Mutating a minibinder against a ferritin/DPS domain protein

The target is a ferritin/DPS domain-containing protein from Bacilli.

Target sequence: MEHTSHPHVSNEDNKKVQDIVNKVVATEAVYLFKLYHRHFYVKGSHFFTLHEKFEELYTHTTEVFDEVAERLLAIDGQPYSSMTEFIEHSALEDYPQSKKTADMDMVRDTISDIHAIVKLLVDAIELTSEVGDSVTEDLLIGYKTEYDKQIWMLNAFLGRAAE

Starting minibinder: GLTPEQQEYLAMMELMWAILLDAALAIREAARRGRDTKADRRATLKRAFEEIHALLMRALASSPRNGESFADAIYEELARYRRRRRRRHHH

The two are predicted to dock like this:
């Protein structure tokens, strides 16, 4: 019996969407924790700028986490809800730099994290498009749009072209 | 075995998650009651991060005075936080 919030998506396809969206949930959770750690420990000549910037980033990431978890519930999924699950299923490594990491290296690490998130988002966008879940697809495209902008801005801060 | 630095990071993440999970549940409960504005969500999350910061700063200040690791001090703050949450559910 096919009964979902997606009457036009098969149960098998909905499960595929649930799985990749839940990986986004886990990945955003790990990214959020890494950003707060950078915010808490950042030191150096760029402290005031980066302390505020990391706060902006984790504030945005927290909103993404909440929204993507809500979407997962709306498509009959069950968001990961423990640190073990987040660490296990994340596309990011869960142990960040030492609290002694230089401020500019924290920025480089943040760019690297966003690239890994965008790579996952591309895969999730392709899957949602293939199965016809246009609402989830649109949501994920919005996240990728903002992350692409963040990569450009952080590279500009480093004096580099966006990559 | 986790290194001391890894134990500290994990403790910080556990504290953050406990408080952020409660904030997320409060947002969902408010939405069920018809109070789900963008400003309300942001205010709830802002208060959550203010509490996270306050508890981490308390742990950071108390750990050297008590001869304990920062990680252990964080877990003590988390236990105290959870005790406050359980009192709400007993009423």
């Amino acid at each position: 019996m096919e009964h979902t919030s997606h009457p036009h998506v098969s149960n098998e396809d909905n499960k595929k969407v649930q799985d990749i969206v839940n990986k986004v949930v886990a990945t955003e959770a790990v990214y959020l924790f890494k950003l707060y750690h950078r915010h808490f420990y950042v030191k150096g000549s760029h402290f005031f700028t980066l302390h505020e910037k990391f706060e902006e980033l984790y504030t945005h990431t927290t909103e993404v986490f909440d929204e993507v978890a809500e979407r997962l519930l709306a498509i009959d999924g069950q968001p990961y809800s423990s640190m073990t699950e987040f660490i296990e299923h994340s596309a990011l490594e869960d142990y960040p730099q030492s609290k002694k990491t230089a401020d500019m290296d924290m920025v480089r690490d943040t760019i690297s994290d966003i690239h890994a998130i965008v790579k996952l988002l591309v895969d999730a966008i392709e899957l949602t498009s293939e199965v016809g879940d246009s609402v989830t697809e649109d949501l994920l495209i919005g996240y990728k749009t903002e992350y692409d902008k963040q990569i450009w801005m952080l590279n500009a801060f480093l004096g580099r072209a966006a990559e | 075995g986790l290194t001391p630095e890894q134990q500290e990071y994990l403790a910080m993440m556990e504290l953050m998650w406990a408080i952020l999970l409660d904030a997320a549940l409060a947002i969902r409960e408010a939405a069920r009651r018809g109070r789900d504005t963008k400003a309300d969500r942001r205010a709830t999350l802002k208060r959550a991060f203010e509490e996270i910061h306050a508890l981490l700063m308390r742990a950071l200040a108390s750990s050297p005075r008590n001869g304990e690791s920062f990680a252990d001090a964080i877990y003590e703050e988390l236990a105290r936080y959870r005790r406050r949450r359980r009192r709400r559910h007993h009423h």

Every structure and effect on binding described here is a model's prediction, not a measurement.

1. The starting design receives isoleucine in place of Met13, lysine in place of Glu14 and glutamine in place of Ile52. Met13 rests against target Phe33 and Met83, Glu14 grazes target Met83, and Ile52 meets target Tyr36. The variant ranks far worse, with no reliable binding mode. Disturbed hydrophobic packing on the first and second helices may be responsible.

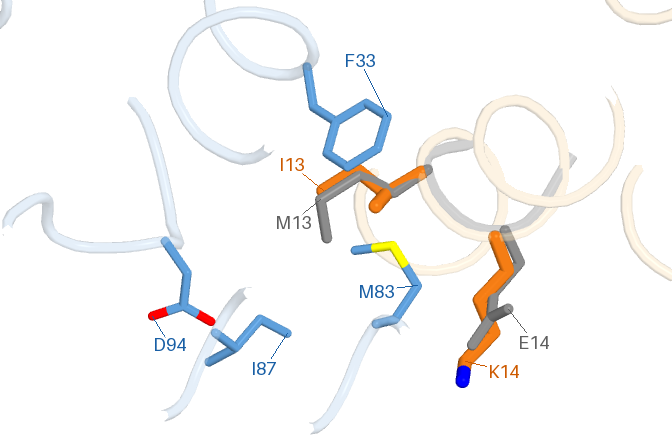
Binder Ile13 and Lys14 overlaid on the earlier pose near target Phe33, Met83, Ile87 and Asp94, with old side chains gray, new ones orange and target residues blue. Each close-up shows one of several predicted models, with close polar atoms joined by dashes; the text counts only contacts that most of the models share.

2. Phenylalanine goes in place of Trp17, Arg41 and Leu60. Trp17 lies among target Phe33, Phe65, Met83 and Phe86 and hydrogen-bonds to the target's Ser81 backbone. Arg41 forms salt bridges with target Asp66 and Glu70, while Leu60 has no stable partner. The predicted effect is strongly negative, and the complex becomes uncertain. Phenylalanine can supply neither the hydrogen bond nor the charge.

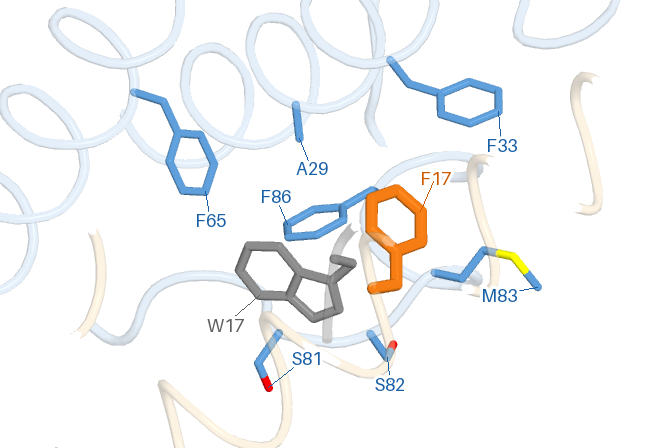
Phenylalanine in place of binder Trp17, near target Phe33, Phe65, Ser81, Met83 and Phe86.

3. This round puts valine in place of Met16, leucine in place of Arg41 and tyrosine in place of Phe49. Met16 touches target Phe33 and Tyr36, Arg41 faces the target's acidic pair, and Phe49 sits among target Leu32, Tyr36, Tyr58 and Thr62. By the score the variant is far inferior, and it cannot be placed confidently. Losing the positive charge at 41 is again a suspect.

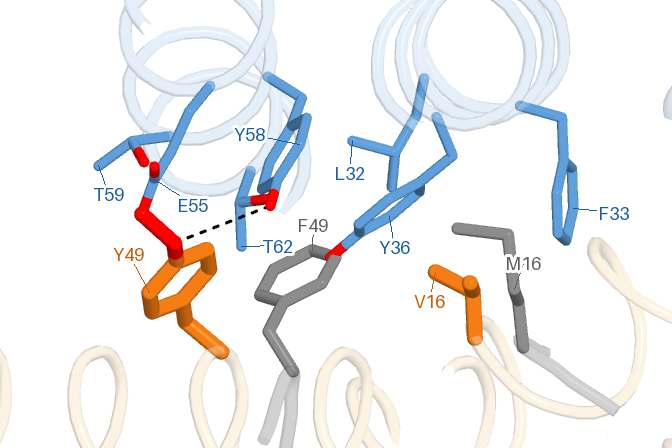
Binder Tyr49 and Val16 near target Leu32, Phe33, Tyr36, Tyr58 and Thr62.

4. The mutations are tryptophan in place of Tyr9, glutamate in place of Arg28 and valine in place of Arg42. Tyr9 contacts target Phe33, His37 and the Asp94–Pro96 loop, and the arginines pair with target Asp66 and Glu63, respectively. The design ranks worse. Trp9 reaches target Lys34 and Gln97 but gives up a hydrogen bond to the target's Asp94 backbone. The arginines' salt bridges vanish, plausibly a cost on this acidic surface.

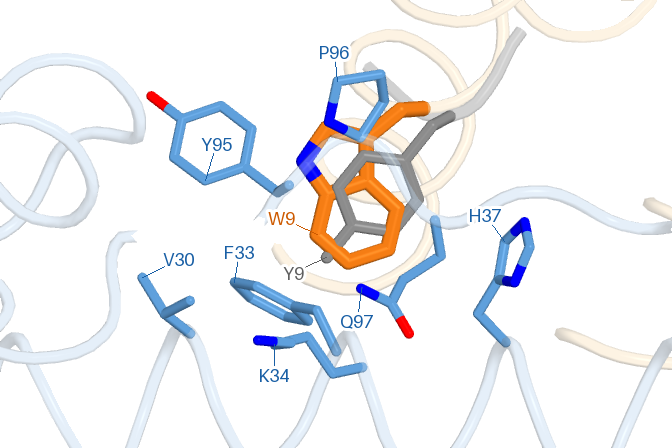
Tryptophan in place of binder Tyr9, near target Phe33, Lys34, His37 and Tyr95–Gln97.

5. Next come aspartate in place of Glu8, phenylalanine in place of Ala24 and tyrosine in place of Arg41. Glu8 engages target Tyr41 and Lys99, Ala24 brushes target Asp66, and Arg41 pairs with target Asp66 and Glu70. The predicted effect is severely negative, leaving no dependable complex. Position 41 is again uncharged, though a shorter acid at 8 or crowding at 24 could contribute.

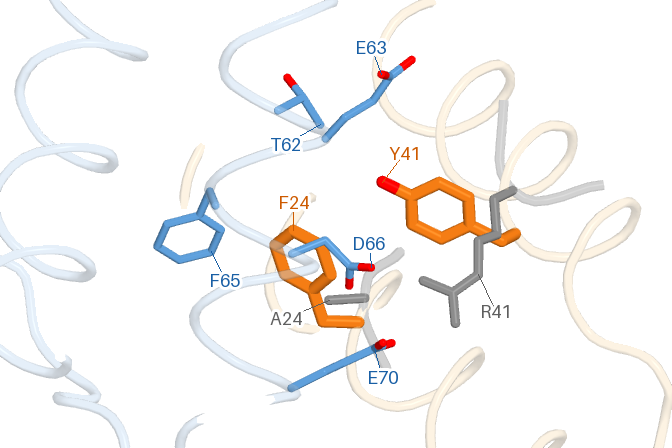
Binder Tyr41 and Phe24 near target Thr62, Phe65, Asp66 and Glu70.

6. The binder takes aspartate in place of Glu5, lysine in place of Arg41 and phenylalanine in place of Leu45. Glu5 hydrogen-bonds to target Ser98 and the Lys99 backbone, Arg41 holds its salt bridges, and Leu45 touches target Thr62. This variant ranks better and becomes the current lead. Lys41 preserves the salt bridges, Phe45 covers target Thr62 and Asp66, and Asp5 only skims the target loop. Broader packing with the charge retained is a likely explanation, although no mutation is tested alone.

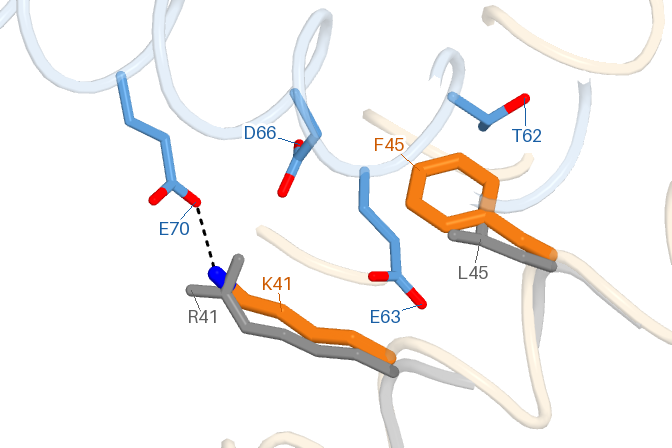
Binder Lys41 and Phe45 near target Thr62, Glu63, Asp66 and Glu70.

7. The current lead receives leucine in place of Met13, glutamine in place of Phe45, lysine in place of His53 and alanine in place of Leu56. Met13 contacts target Phe33, Met83 and Ile87, and Phe45 covers target Thr62 and Asp66. His53 grazes target Tyr36, while Leu56 lies against target Tyr36 and Phe40. The result is far inferior by the score, with no settled pose. Gln45 and Ala56 probably remove too much nonpolar surface.

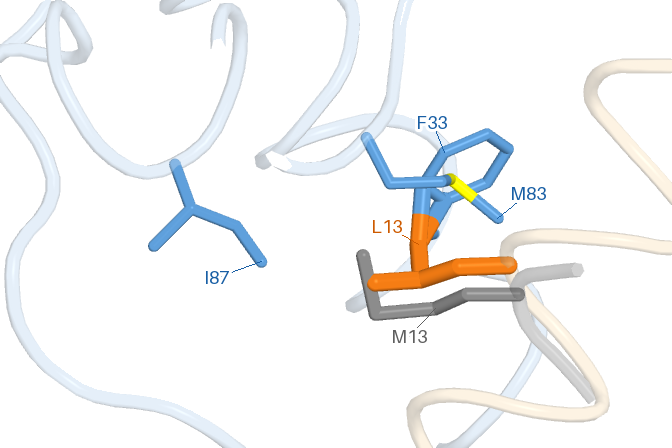
Leucine in place of binder Met13, near target Phe33, Met83 and Ile87.

8. Here valine stands in place of Trp17, which occupies the target's aromatic patch, and glutamate in place of Asp22 and Pro64, neither in steady contact. The ranking is essentially unchanged, so the current lead stays. Val17 touches target Phe33, Met83 and Phe86 without the hydrogen bond. Binder Leu21 now meets target Phe65 and binder Arg28 pairs with target Asp66, perhaps compensating. Tryptophan thus appears replaceable.

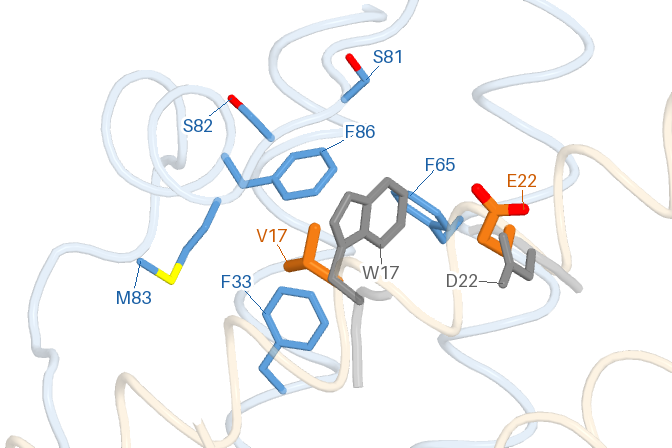
Binder Val17 and Glu22 with target Phe33, Phe65, Ser81, Met83 and Phe86.

9. This round tries histidine in place of Tyr9, lysine in place of Arg42, and glutamate in place of Phe45 and Leu56. Tyr9 touches target Phe33, His37 and Pro96, and Arg42 pairs with target Glu63. Phe45 and Leu56 cover target Asp66 and Tyr36, among others. The variant ranks much worse and has no credible pose. Glu45 may repel target Asp66, while Glu56 would press a charge against aromatic rings.

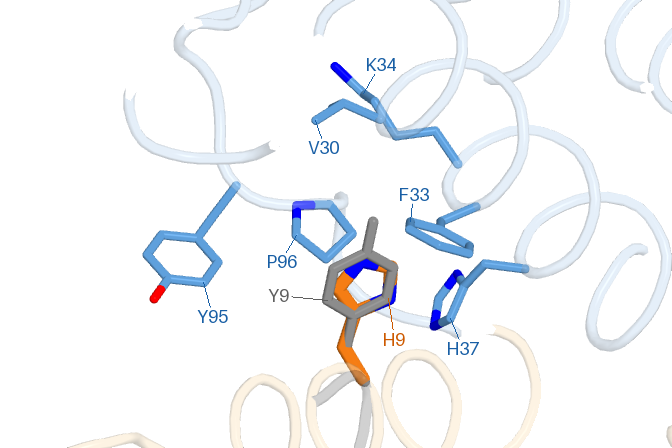
Histidine in place of binder Tyr9, overlaid on the earlier pose near target Phe33, His37 and Pro96.

10. Phenylalanine enters in place of Leu2 and Leu60, and asparagine in place of Met12. Leu2 brushes target Tyr95, Leu60 lacks a steady partner, and Met12 nestles among target Tyr36, His37, Phe40 and Tyr41. The predicted effect is negative. Neither phenylalanine engages the target, and Asn12 only grazes target Tyr36, suggesting that this hollow needs a longer, nonpolar side chain.

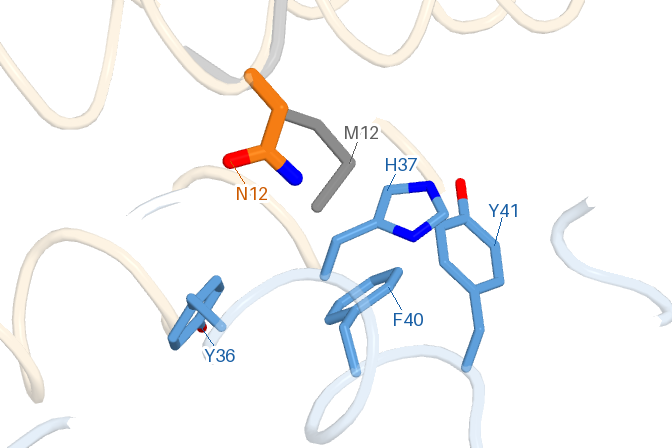
Asparagine in place of binder Met12, near target Tyr36, His37, Phe40 and Tyr41.

11. The variant has glutamate in place of Asp5, valine in place of Met16 and Met57, and phenylalanine in place of Ile52. Asp5 skims the target loop, Met16 and Ile52 share target Tyr36, and Met57 touches target Phe40. It ranks worse. Glu5 recovers its hydrogen bonds and Phe52 keeps target Tyr36, but Val16 loses that ring, and Val57 and binder Phe70 lose target Phe40. The valines seem too short.

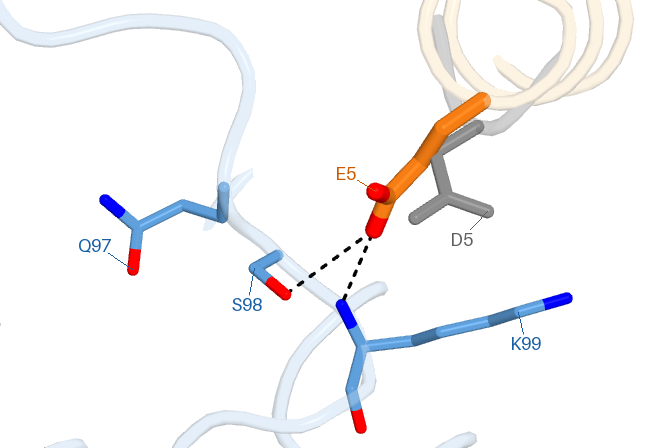
Glutamate in place of binder Asp5, near target Gln97, Ser98 and Lys99.

12. The mutations are isoleucine in place of Leu2, histidine in place of Tyr9, serine in place of Glu14 and glutamine in place of Lys41. The old residues touch, respectively, target Tyr95 (lightly), the Phe33/His37/Pro96 surface, Met83 and the acidic pair. By the score, the design is inferior. His9 hydrogen-bonds to target Asp94, but Ile2 and Ser14 make little or no contact. Gln41 forms no salt bridge, which again points to a need for charge there.

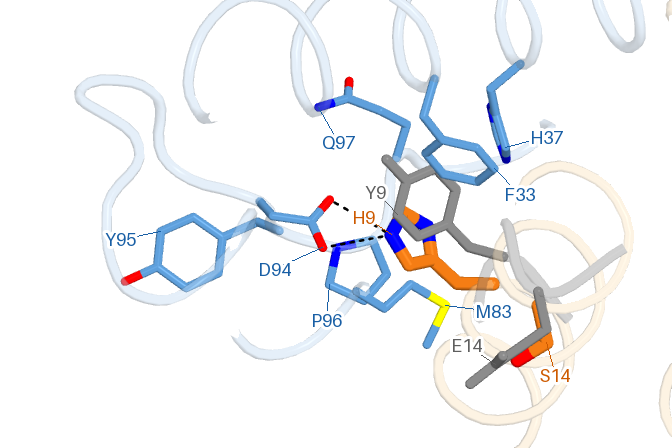
Binder His9 and Ser14 near target Phe33, His37, Met83, Asp94 and Pro96.

13. This round introduces alanine in place of Tyr9, serine in place of Asp36, glutamate in place of Ser62 and proline in place of Phe70. Tyr9 contacts target Phe33, His37 and Pro96, Phe70 on the third helix touches target Phe40, and the others have no steady partners. The variant is superior by the score and becomes the current lead. Ala9 keeps only target Pro96, and Pro70 leaves the interface. However, binder Asp5 gains target Ser98 and Lys100, and binder Gln6 hydrogen-bonds to target Gln97. A smaller residue at 9 may let that loop approach, though the mutations' contributions cannot be separated.

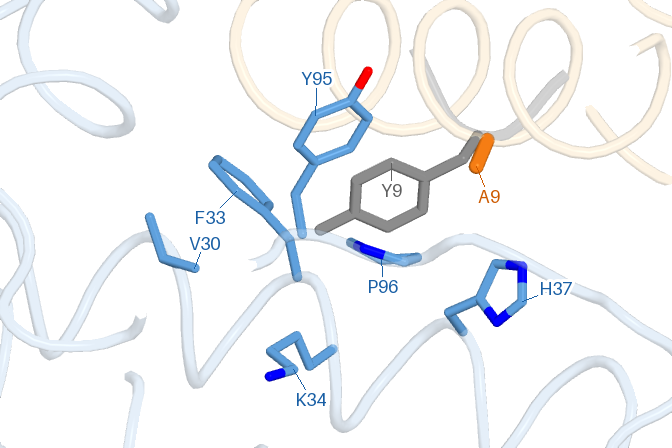
Alanine in place of binder Tyr9, near target Phe33, His37, Tyr95 and Pro96.

14. The current lead takes asparagine in place of Ile52, lysine in place of Leu56, tyrosine in place of Met57 and valine in place of Leu60. Together, the old residues cover target Tyr36 and Phe40. The predicted effect is strongly negative. Most local contacts persist, and Asn52 adds a hydrogen bond to target Tyr36, but Tyr57 scarcely reaches target Phe40 and the new loop contacts disappear. Polar groups probably suit these rings poorly.

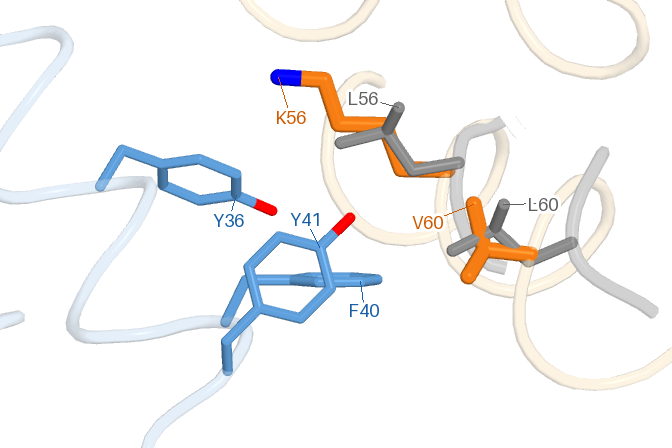
Binder Lys56 and Val60 near target Tyr36, Phe40 and Tyr41.

15. Next are glutamate in place of Met12, leucine in place of Phe49 and threonine in place of Leu56, all of which touch target Tyr36 and its neighbors. The design ranks far worse. Glu12 meets target Phe33 and hydrogen-bonds to target Tyr41, Leu49 retains only target Tyr58, and Thr56 only target Phe40. All three lose target Tyr36, a likely reason for the drop.

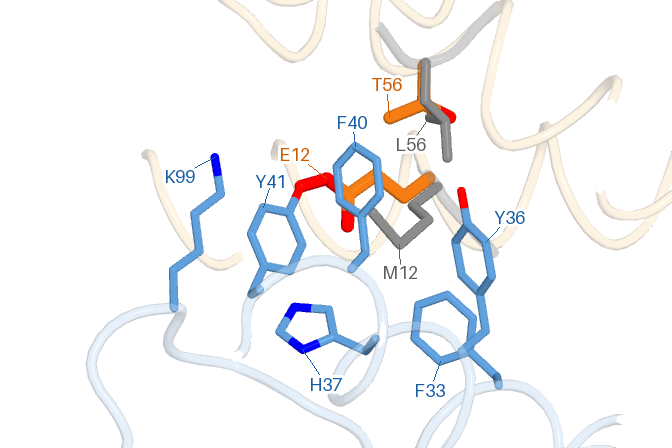
Binder Glu12 and Thr56 near target Phe33, Tyr36, His37, Phe40 and Tyr41.

16. Proline goes in place of Ala9, arginine in place of Leu10 and phenylalanine in place of Leu56. Ala9 touches target Pro96, Leu10 has no regular partner, and Leu56 meets target Tyr36 and Phe40. The variant is inferior by the score. Phe56 keeps those rings, Arg10 grazes target Ile87 and Asp94, and Pro9 shifts to target His37. Contacts with target Gln97 and Ser98 disappear, perhaps because proline distorts the first helix.

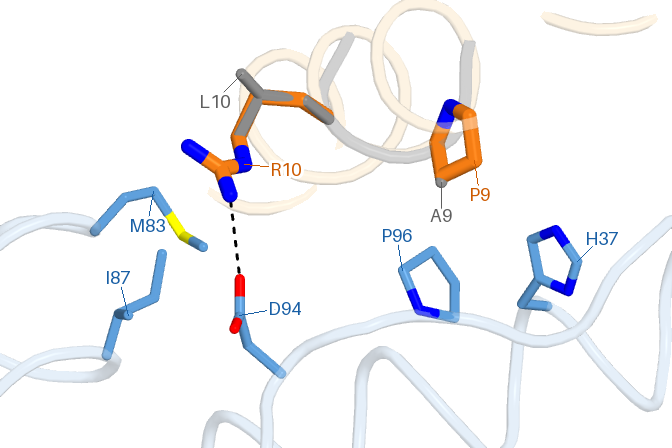
Binder Pro9 and Arg10 near target His37, Met83, Ile87, Asp94 and Pro96.

17. The binder receives serine in place of Trp17, glycine in place of Ala24, tryptophan in place of Phe45 and phenylalanine in place of Pro70. Trp17 fills the target's aromatic patch, Phe45 covers target Thr62 and Asp66, and the others lack steady contacts. The predicted effect is negative. Trp45 keeps the same partners and Phe70 regains target Phe40, but Ser17 touches only target Met83. Unlike valine, serine may be too small and polar here.

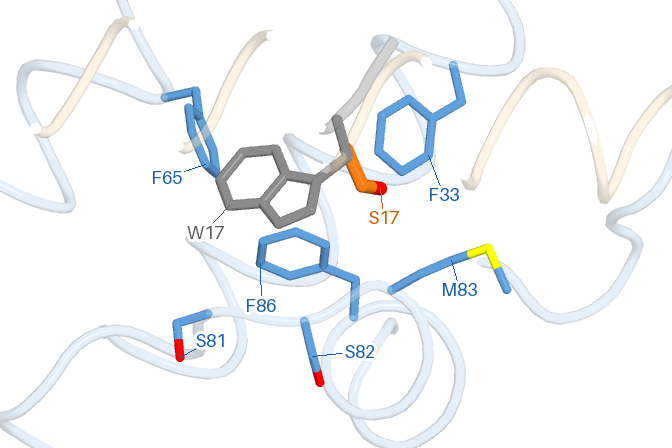
Serine in place of binder Trp17, near target Phe33, Phe65, Ser81, Met83 and Phe86.

18. This round puts tyrosine in place of Glu8, methionine in place of Phe45, glutamate in place of Phe49 and isoleucine in place of Leu56. Glu8 engages target Tyr41 and Lys99, while the others line the target surface from Phe40 and Tyr36 to Thr62 and Asp66. The variant ranks far worse, and its position is unresolved. Burying a charge at 49 and losing Glu8's salt bridge are plausible causes.

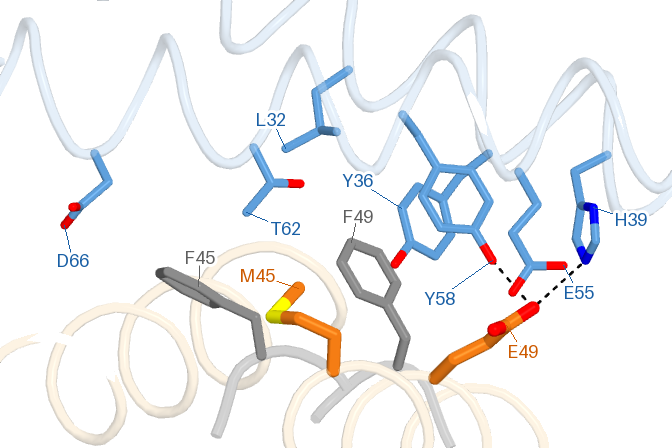
Binder Glu49 and Met45 near target Leu32, Tyr36, Tyr58, Thr62 and Asp66.

The best design is the lead from round 13, which also carries the mutations of round 6. It ranks far better than the start and has a confidently predicted interface.

Final sequence: GLTPDQQEALAMMELMWAILLDAALAIREAARRGRSTKADKRATFKRAFEEIHALLMRALAESPRNGESPADAIYEELARYRRRRRRRHHH

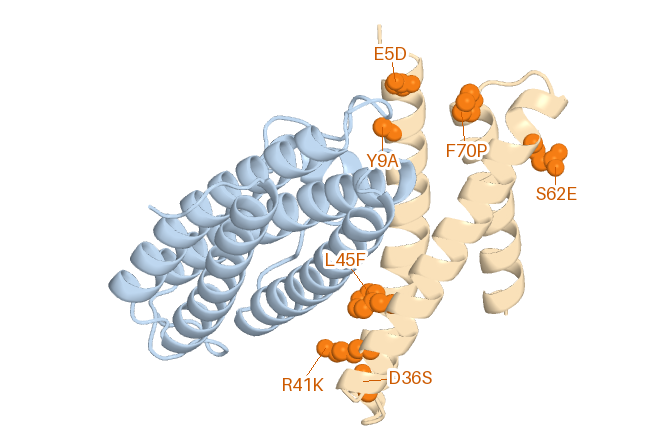
The final complex, with the target pale blue, the binder pale orange and side chains that differ from the start as orange spheres.

The predictions favor a hydrophobic center flanked by complementary charges, though every mutation was judged alongside others. On the binder's first helix, Met12, Met13 and Met16 provide long nonpolar side chains for target Phe33, Tyr36 and Phe40, and position 17 accepts tryptophan or valine. On the second, Phe45 and Phe49 cover the surface around target Thr62, while Ile52, Leu56, Met57 and Leu60 enclose target Tyr36 and Phe40.

At the edges, the predictions favor positive residues at binder positions 41 and 42, opposite target Asp66, Glu70 and Glu63, and acids at 5 and 8, opposite target Lys100 and Lys99. Alanine suffices at binder position 9. The changes to avoid are an uncharged residue at 41, proline at 9, shortened methionines, and polar or charged side chains in the hydrophobic center, even when they offer a new hydrogen bond.